# A nanobody against V-type ATPase subunit F

The starting design is a 125-residue nanobody that lays CDR2 against a helix of archaeal/vacuolar-type H+-ATPase subunit F and runs CDR3 along a neighbouring strand. All structures and binding outcomes here are computed predictions, and none has been measured.

Target: MQFYVISDNIDTRMGMRLAGIDGVVVHEEEEVRNALRNALANRSIGVILMTEKLVRLCDSFVYDIKLNRKTPLIVEIPDRHGTSQITQTISRYVSDAIGVTI

Starting nanobody: QVQLVESGGGSVQAGGSLRLSCAASGRTDSISEYAWFRQAPGKERENVAVIDLRYGKTYYAESVKGRFTISRDNAKNTVYLQMNSLKPEDTAVYYCAARSGFLALYGPGDDAYYWGQGTQVTVSS

The predicted pose of the binder on its target:
């Protein structure tokens, strides 16, 4: 099972890369939709991390996935820039959402 | 803590309607989402409707789209599920659920939710 990040900012993307999590930085609705479609096509991805702004931008698609699929888990993470402890913050969010310590 | 109490379940003929209620109490000010789930005998629990308070939108599973409506009365802190054109396959225990924060797409049993006790809905042919 792999994690994948879809971020509206480079700081979040870079923090995830240091934690060994692949991802993409996107800004527009069509880019978000394409990133989601690509991630859904990769069956190794079990958890998608999305920044809050991007969830709002594509909320209908995100909720359609939520309601109609068992996998992947989509976890909304805050739109934080410059967070120096982003790996610890993300581990907490994922642990809270799925009830497992990472 | 958040407490959720469902009511309004029962038996109805196919084609009929029922309205479920879910009264929320406790620390409800941080809740970002209410949802209805259902679990039929021998099946996994499924999310059928969501009301997202952060975005002000409602979402439905394909199996109930156009027949079910989720709504909320802010003043009474109560969530409803209006179920129309009921079918025998809608027979299940219906659960009210609430959460704050993260979106989760794993099936029933997601620890991110507070759960009600459930109410039985039986639809006879």
């Amino acid at each position: 099972m792999q994690f994948y990040v879809i971020s509206d900012n480079i700081d979040t993307r870079m923090g995830m890369r240091l934690a060994g999590i692949d991802g993409v930085v996107v800004h527009e609705e069509e880019e978000v939709r394409n990133a989601l479609r690509n991630a859904l096509a990769n069956r190794s991805i079990g958890v998608i991390l999305m920044t809050e702004k991007l969830v709002r931008l594509c909320d209908s698609f995100v909720y359609d996935i939520k309601l109609n699929r068992k996998t992947p888990l989509i976890v909304e993470i805050p739109d934080r820039h410059g967070t120096s402890q982003i790996t610890q913050t993300i581990s907490r969010y994922v642990s809270d959402a799925i009830g497992v310590t990472i | 803590q958040v407490q959720l109490v469902e009511s309004g379940g029962g038996s109805v003929q196919a084609g009929g309607s029922l309205r479920l209620s879910c009264a929320a109490s406790g620390r409800t000010d941080s809740i970002s989402e209410y949802a209805w789930f259902r679990q039929a005998p021998g099946k996994e629990r499924e999310n059928v409707a969501v009301i997202d308070l952060r975005y002000g939108k409602t979402y439905y599973a394909e199996s109930v789209k156009g027949r079910f409506t989720i709504s909320r009365d802010n003043a009474k802190n109560t969530v409803y599920l209006q179920m129309n054109s009921l079918k025998p396959e809608d027979t299940a225990v219906y659960y009210c659920a609430a959460r704050s924060g993260f979106l989760a797409l794993y099936g029933p049993g997601d620890d991110a939710y507070y759960w009600g006790q459930g109410t039985q809905v039986t639809v006879s042919s």

Numbering is sequential along each chain and follows no antibody scheme. On the helix, target Y63 is surrounded by binder E33, V50, D52, Y59 and L103, while target D59 meets binder Y55, K57 and Y59. Target K66 forms a salt bridge with binder E33. At the strand, binder A104 makes a main-chain hydrogen bond with target I74, with the binder's F102 and L105 packing nearby. Each variant is built on the best design so far, which I call the parent.

## The helix face and the adjoining strand

The predicted affinity of V50I/Y59Q is severely compromised. In the parent, both positions rest on target Y63, and the binder tyrosine also hydrogen-bonds to target D59. The variant has no reliable pose. Glutamine gives up the ring and isoleucine adds bulk beside it, and either could spoil the fit.

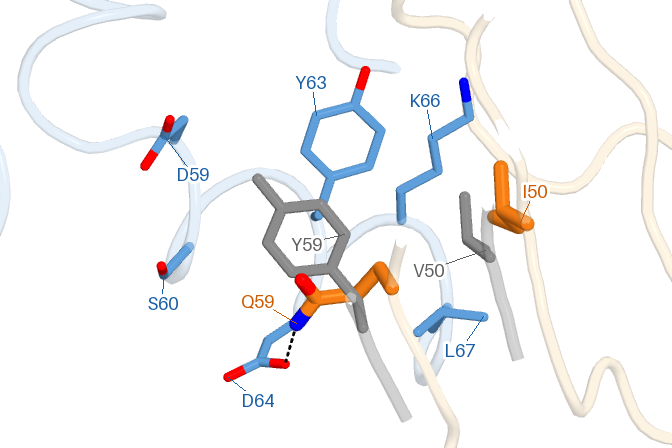
V50I/Y59Q near target D59 and Y63, with old side chains in gray, new ones in orange and target residues in blue. The close-ups each come from a single predicted structure, whose polar contacts are dashed; only those that persist from model to model count as bonds in the text.

The prediction for V50L/L105Y places it below the parent. Binder L105 normally lies against target I65, K66 and P72 through I74. Tyrosine may be too large there, or leucine at 50 may crowd target Y63, but the modelled complex is too uncertain to tell.

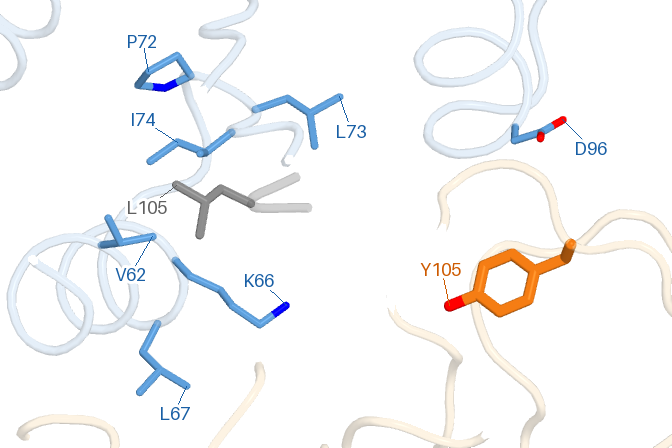
L105Y laid onto the parent's pose, near target K66, P72, L73 and I74.

Predicted binding by the R99N/L105I variant resembles that of the parent. Asparagine removes a positive charge near target K66 and finds no lasting partner. The nanobody shifts, so that I105 meets target V75, the A104 backbone pairs with target E76, and Y106 reaches target V55 and V62. Binder L103 leaves target Y63. Gains and losses apparently cancel, and the parent is kept.

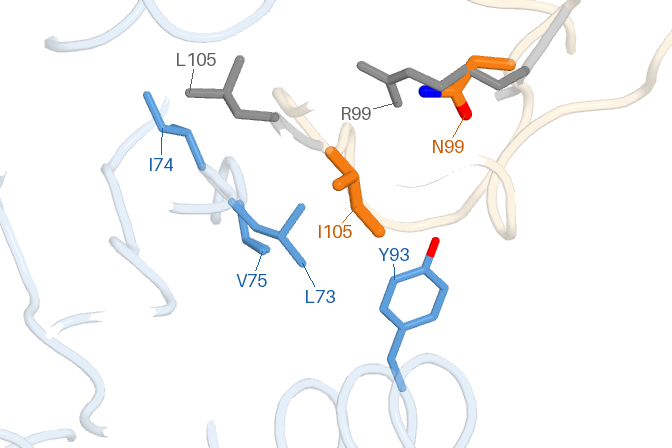
R99N/L105I with the old binder laid onto the new pose, near target I74, V75 and Y93.

Introduced into the binder, Y59R/L103F/G107S/D110L gives a much poorer computed affinity. Binder G107 and D110 have little contact to lose, whereas Y59 and L103 both lean on target Y63. Disturbing that cluster is a plausible cause, though there is no dependable pose to check.

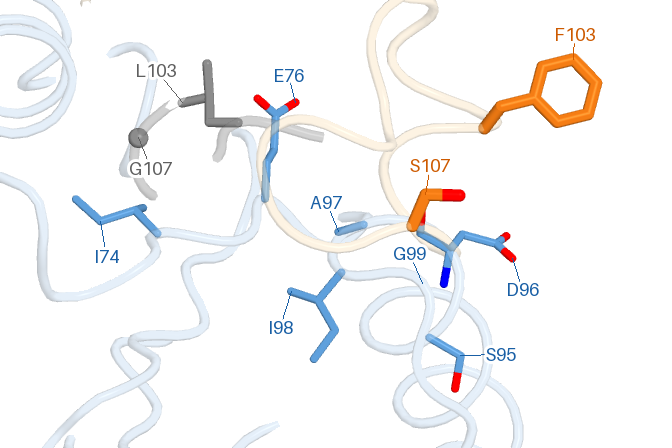
L103F and G107S laid onto the parent's pose, near target I74, E76 and A97.

## The charged residues around target Y63

With D52M/Y55E/K57Y/L105E, the modelled complex seems far more loosely bound, and its geometry is unresolved. The substitutions remove binder D52's hydrogen bond to target Y63 and K57's salt bridge to target D59. They also put one glutamate near that acidic target residue and another where leucine covered a largely hydrophobic patch. Any of these could be costly.

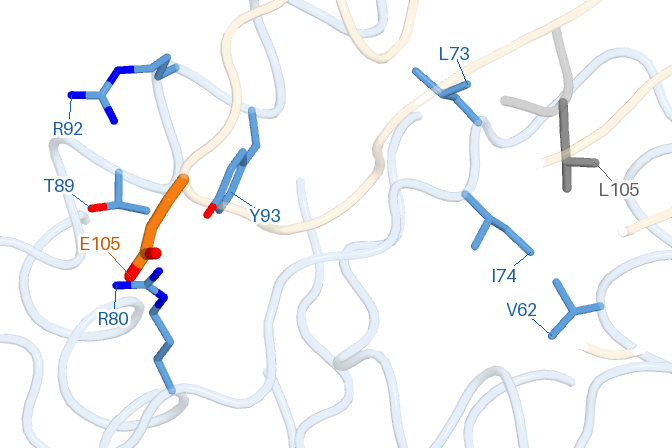
L105E laid onto the parent's pose, near target V62, L73, I74 and Y93.

Expected affinity for E33D/K57R/F102I/D110I is badly compromised, and no clear pose emerges. The first two substitutions keep their charges but change their reach, which may strain the salt bridges to target K66 and D59. Isoleucine at 102 also replaces a ring that spans target V75, E76, Y93 and A97.

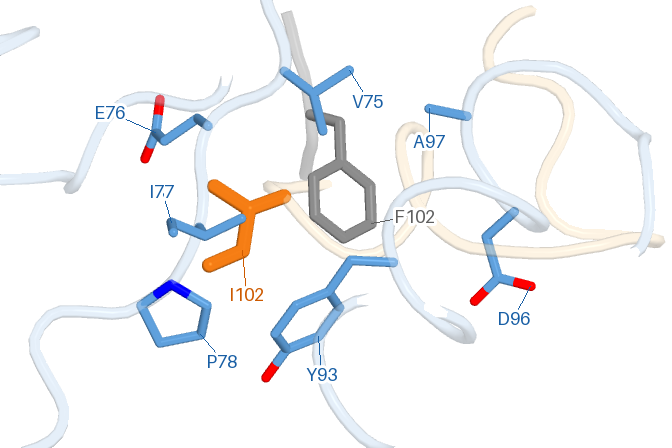
F102I laid onto the parent's pose, near target V75, E76, Y93 and A97.

Modelling K57N/R99W against the target places it far below the parent. Asparagine cannot maintain the salt bridge to target D59. Tryptophan removes the like charge beside target K66, as R99N did without net harm, but is much bulkier. With the binder's position uncertain, both the lost bridge and crowding remain suspects.

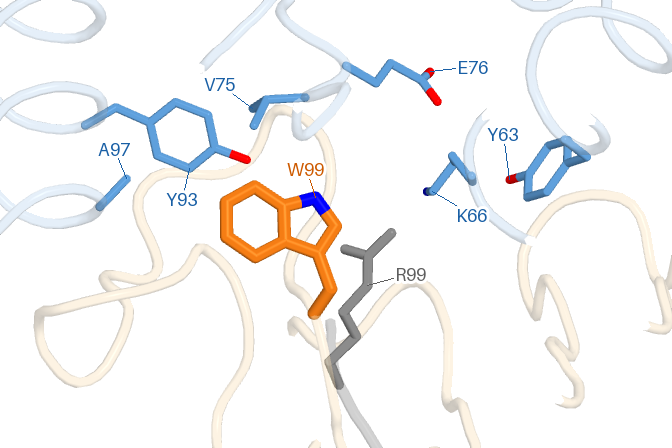
R99W with target Y63, K66, V75 and E76.

Predicted binding by Y59K/L103I trails the parent by a wide margin, with no trustworthy docking. Lysine might complement target D59, but it lacks the flat face that tyrosine offers target Y63. Isoleucine, branching nearer the backbone, may also fit less well where L103 touches target V55 and Y63.

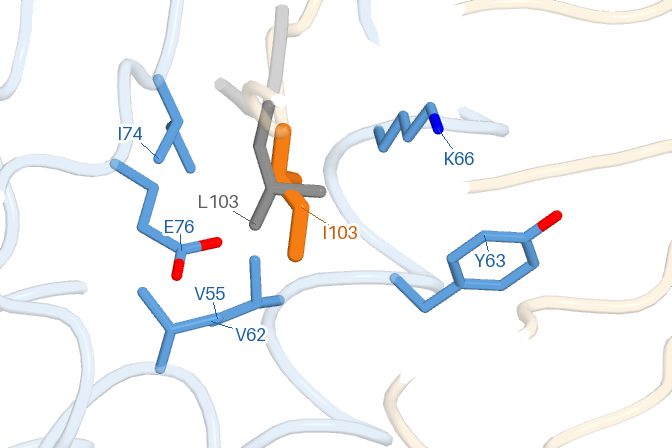
L103I near target V55, V62, Y63 and I74.

## CDR2 and CDR3 between helix and strand

Introducing D52G/L103Q/Y106W/Y113T lowers the computed affinity and leaves the pose in doubt. The parent uses D52 and L103 against target Y63 and Y113 to hydrogen-bond with target K66, while its Y106 only grazes target K70. Several contacts are put at risk together, so I cannot assign the loss.

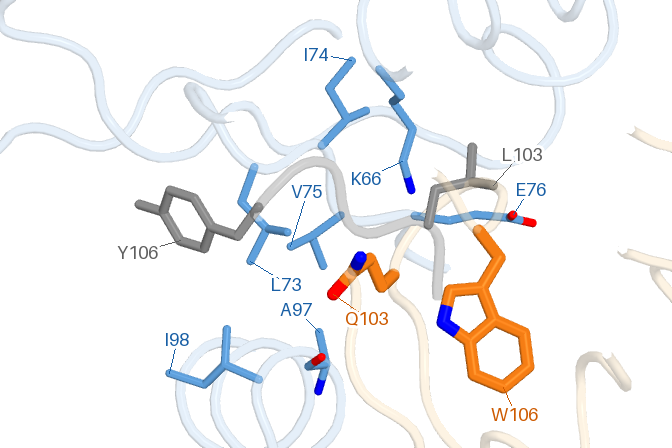
L103Q and Y106W near target K66, I74, V75 and E76.

With R54F/Y106N, the predicted complex seems much looser and has no settled arrangement. Phenylalanine cannot replace the salt bridge from binder R54 to target E76. That is the obvious loss, but Y106 found hydrophobic partners in the shifted R99N/L105I pose, so its ring may matter too.

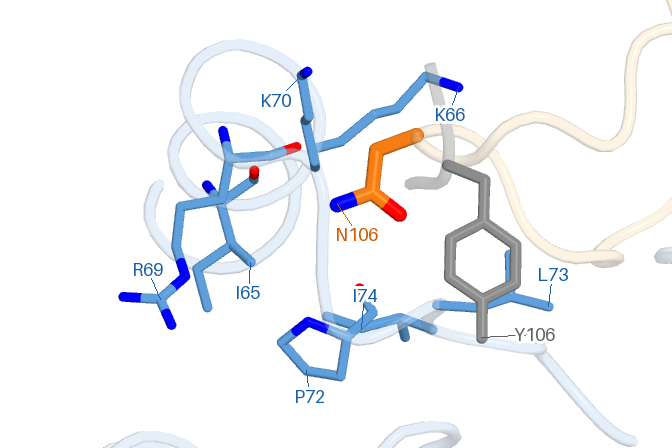
Y106N laid onto the parent's pose, near target K66, K70 and P72.

Predicted affinity for Y55F/L105I is greatly improved, and this variant becomes the parent. Losing the hydroxyl at 55 costs a hydrogen bond to target E76, but the ring now contacts target V55 and Y63 as well as R56 and D59. The pose shifts, and residue 105 leaves its old patch for target Y93 and A97. Binder A104 now pairs its backbone with target E76, and L103 comes off target Y63.

In this arrangement, binder Y106 sits among target V55, V62, Y63, K66 and I74. It pairs with the target's I74 backbone and hydrogen-bonds to its E76, so CDR3 has effectively changed register along the strand. R99N/L105I produced a similar shift without a gain. I suspect that isoleucine encourages the new register and that the benefit depends on the accompanying substitution, but neither change is tested alone.

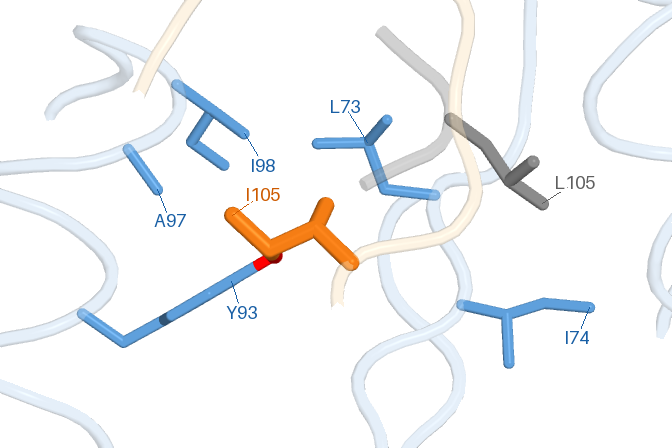
L105I with the old binder laid onto the new pose, near target Y93, A97 and I98.

## The surroundings of target V55, Y63 and I74

The calculation puts V50D/I105L/Y106I/A112Y far below the new parent, without a credible pose. Aspartate brings charge to a nonpolar contact with target Y63, position 105 reverts to leucine, and isoleucine at 106 supplies neither a ring nor a hydroxyl. All three look unfavorable, while binder A112 has no stable contact to lose.

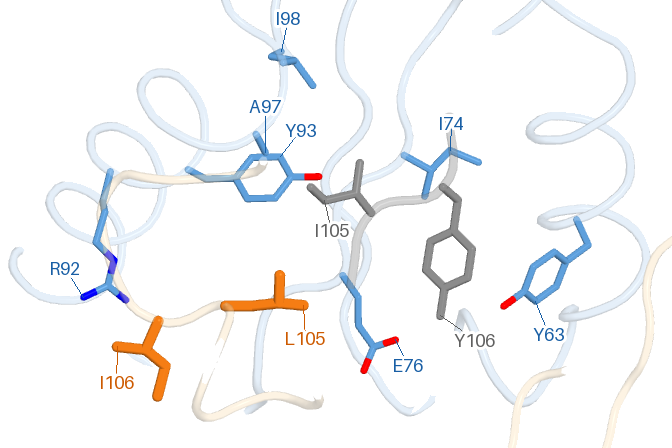
Y106I and I105L laid onto the parent's pose, near target Y63, I74, E76 and Y93.

Modelled binding by F55Y/L103F/Y106E/Y113I falls far short of the parent's. Glutamate at 106 would occupy a mostly hydrophobic pocket next to target E76, combining burial of a charge with repulsion. This is only an inference, since the pose is undetermined and the variant also reverts 55, enlarges 103 and removes Y113's hydrogen bond to target K66.

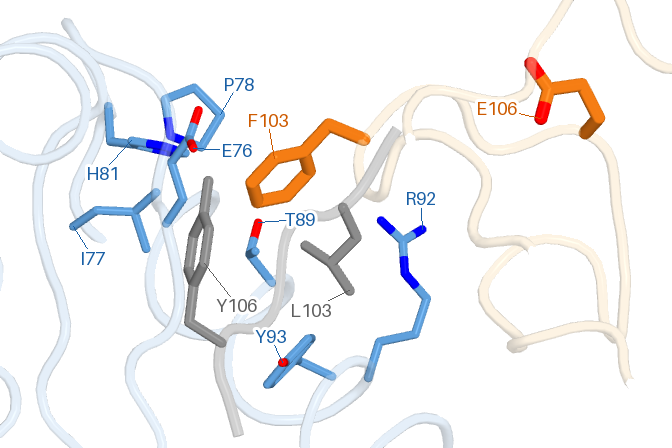
Y106E and L103F laid onto the parent's pose, near target E76, P78 and Y93.

Introduced into the parent, Y59L/D111Y sharply reduces the expected affinity, and the nanobody cannot be placed with confidence. Binder D111 makes no consistent contact, so suspicion falls first on Y59. Leucine is hydrophobic, but offers neither its hydrogen bond to target D59 nor its aromatic surface against target Y63.

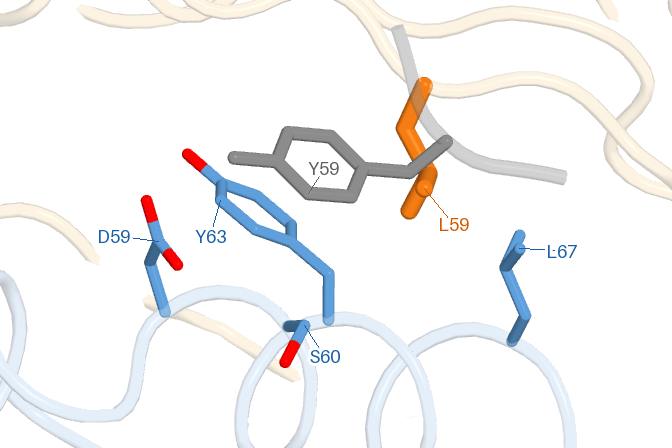
Y59L near target D59, S60, Y63 and L67.

## CDR3 and the flanks of target K66 and E76

With D52S/L103Q/D110E/A112V, the modelled complex seems more tightly bound, and all four substitutions carry forward. Serine only brushes target Y63 where aspartate hydrogen-bonded to it, and binder E33 regains a hydrogen bond to that tyrosine. Glutamine at 103 gives up leucine's contact with target Y93, while positions 110 and 112 stay unengaged. Binder F55 loses target V55, and R99 is no longer close to target K66. Reduced repulsion may help, but these contacts do not really explain the gain.

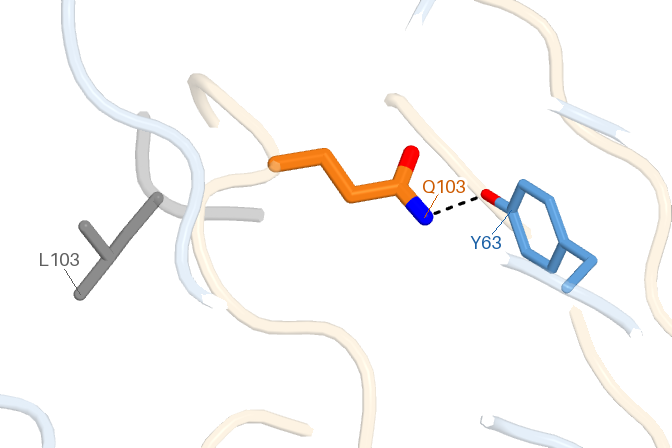
L103Q with the old binder laid onto the new pose, shown with target Y63.

Computed affinity for A104Y/Y113Q is improved, making this the parent. Position 104 keeps its main-chain bond to target E76 and now lays a ring against that residue. Glutamine at 113 loses the hydrogen bond to target K66, but the lysine acquires a bond to the binder's G107 backbone and a salt bridge with its D111. Binder E33 also packs against target Y63. The gain could come from the extra packing, the lysine's new partners, or both.

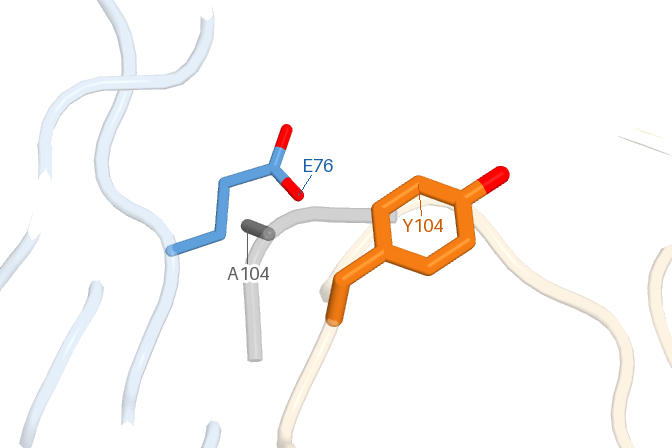
A104Y beside target E76.

Evaluated against the target, V50W/R54Q/Y106W/E110V is predicted to fall far below the parent, with no convincing pose. Binder R54 now bridges target E52 and E76, which neutral glutamine cannot do, although it would ease repulsion from target R56. The tryptophans may overfill the spaces around target Y63, and valine at 110 alters a contact with target L73.

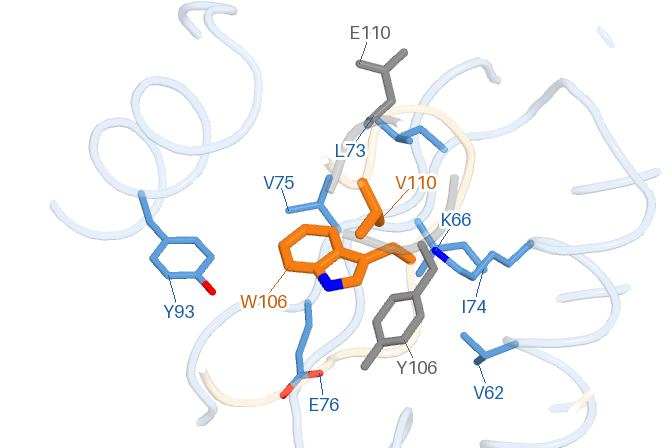
Y106W and E110V laid onto the parent's pose, near target V62, K66, L73 and I74.

Predicted binding by R54G/F55W/F102V/Y106R trails far behind the parent, and the interface is poorly defined. Binder F102 by now makes only glancing contact with target Y93, so the other substitutions are likelier causes. Glycine removes R54's salt bridges, tryptophan enlarges a ring already fitted against the helix, and arginine brings charge into the hydrophobic pocket beside target K66.

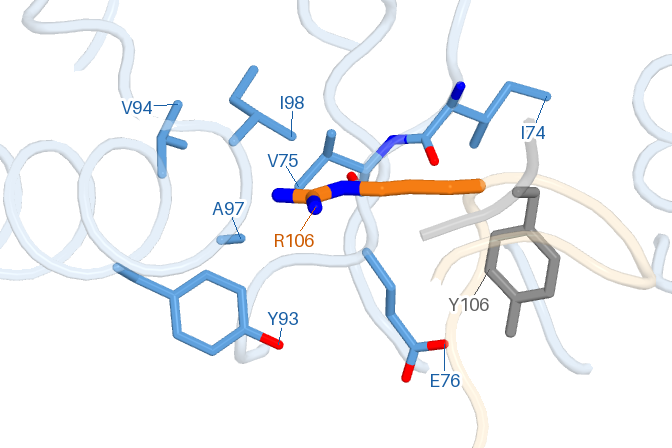
Y106R laid onto the parent's pose, near target I74, V75, E76 and Y93.

## The whole interface

The best design is D52S/Y55F/L103Q/A104Y/L105I/D110E/A112V/Y113Q, which is predicted to bind far better than the starting nanobody.

Final sequence: QVQLVESGGGSVQAGGSLRLSCAASGRTDSISEYAWFRQAPGKERENVAVISLRFGKTYYAESVKGRFTISRDNAKNTVYLQMNSLKPEDTAVYYCAARSGFQYIYGPGEDVQYWGQGTQVTVSS

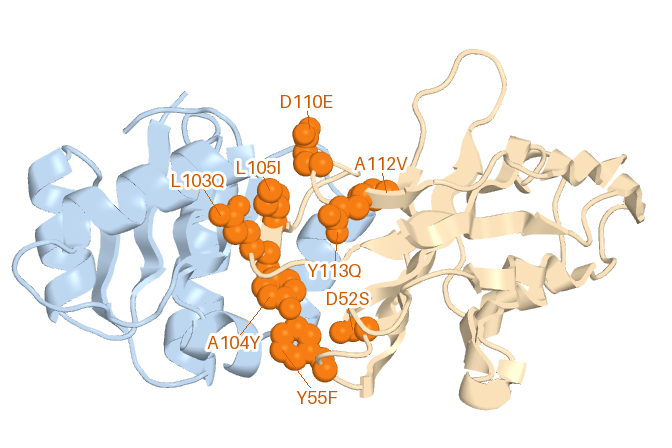
The final complex, with the target in pale blue, the binder in pale orange and side chains that differ from the start as orange spheres.

The predictions favor a binder that grips the helix around target Y63 while pairing CDR3 with the strand. On the helix, they favor a small hydrophobic residue at binder position 50, phenylalanine at 55, and a tyrosine at 59 that both packs and hydrogen-bonds. On the strand, binder Y104 and Y106 pair their backbones with target E76 and I74. The binder's Y106 ring fills the pocket between helix and strand, and its branched, hydrophobic I105 faces target A97 and I98.

Complementary charges surround this core, with binder R54 meeting target E52 and E76, binder K57 meeting target D59, and binder D111 and E44 meeting target K66 and K70 respectively. Binder positions 52, 103 and 113 can take neutral polar residues in the shifted register.

The models disfavor variants that replace binder V50, Y59 or Y106, remove the positive charges at 54 or 57, or put charge on the hydrophobic contacts. Every such change came with others, so these preferences are best supported where different combinations agree, as they do at binder positions 50, 59 and 106.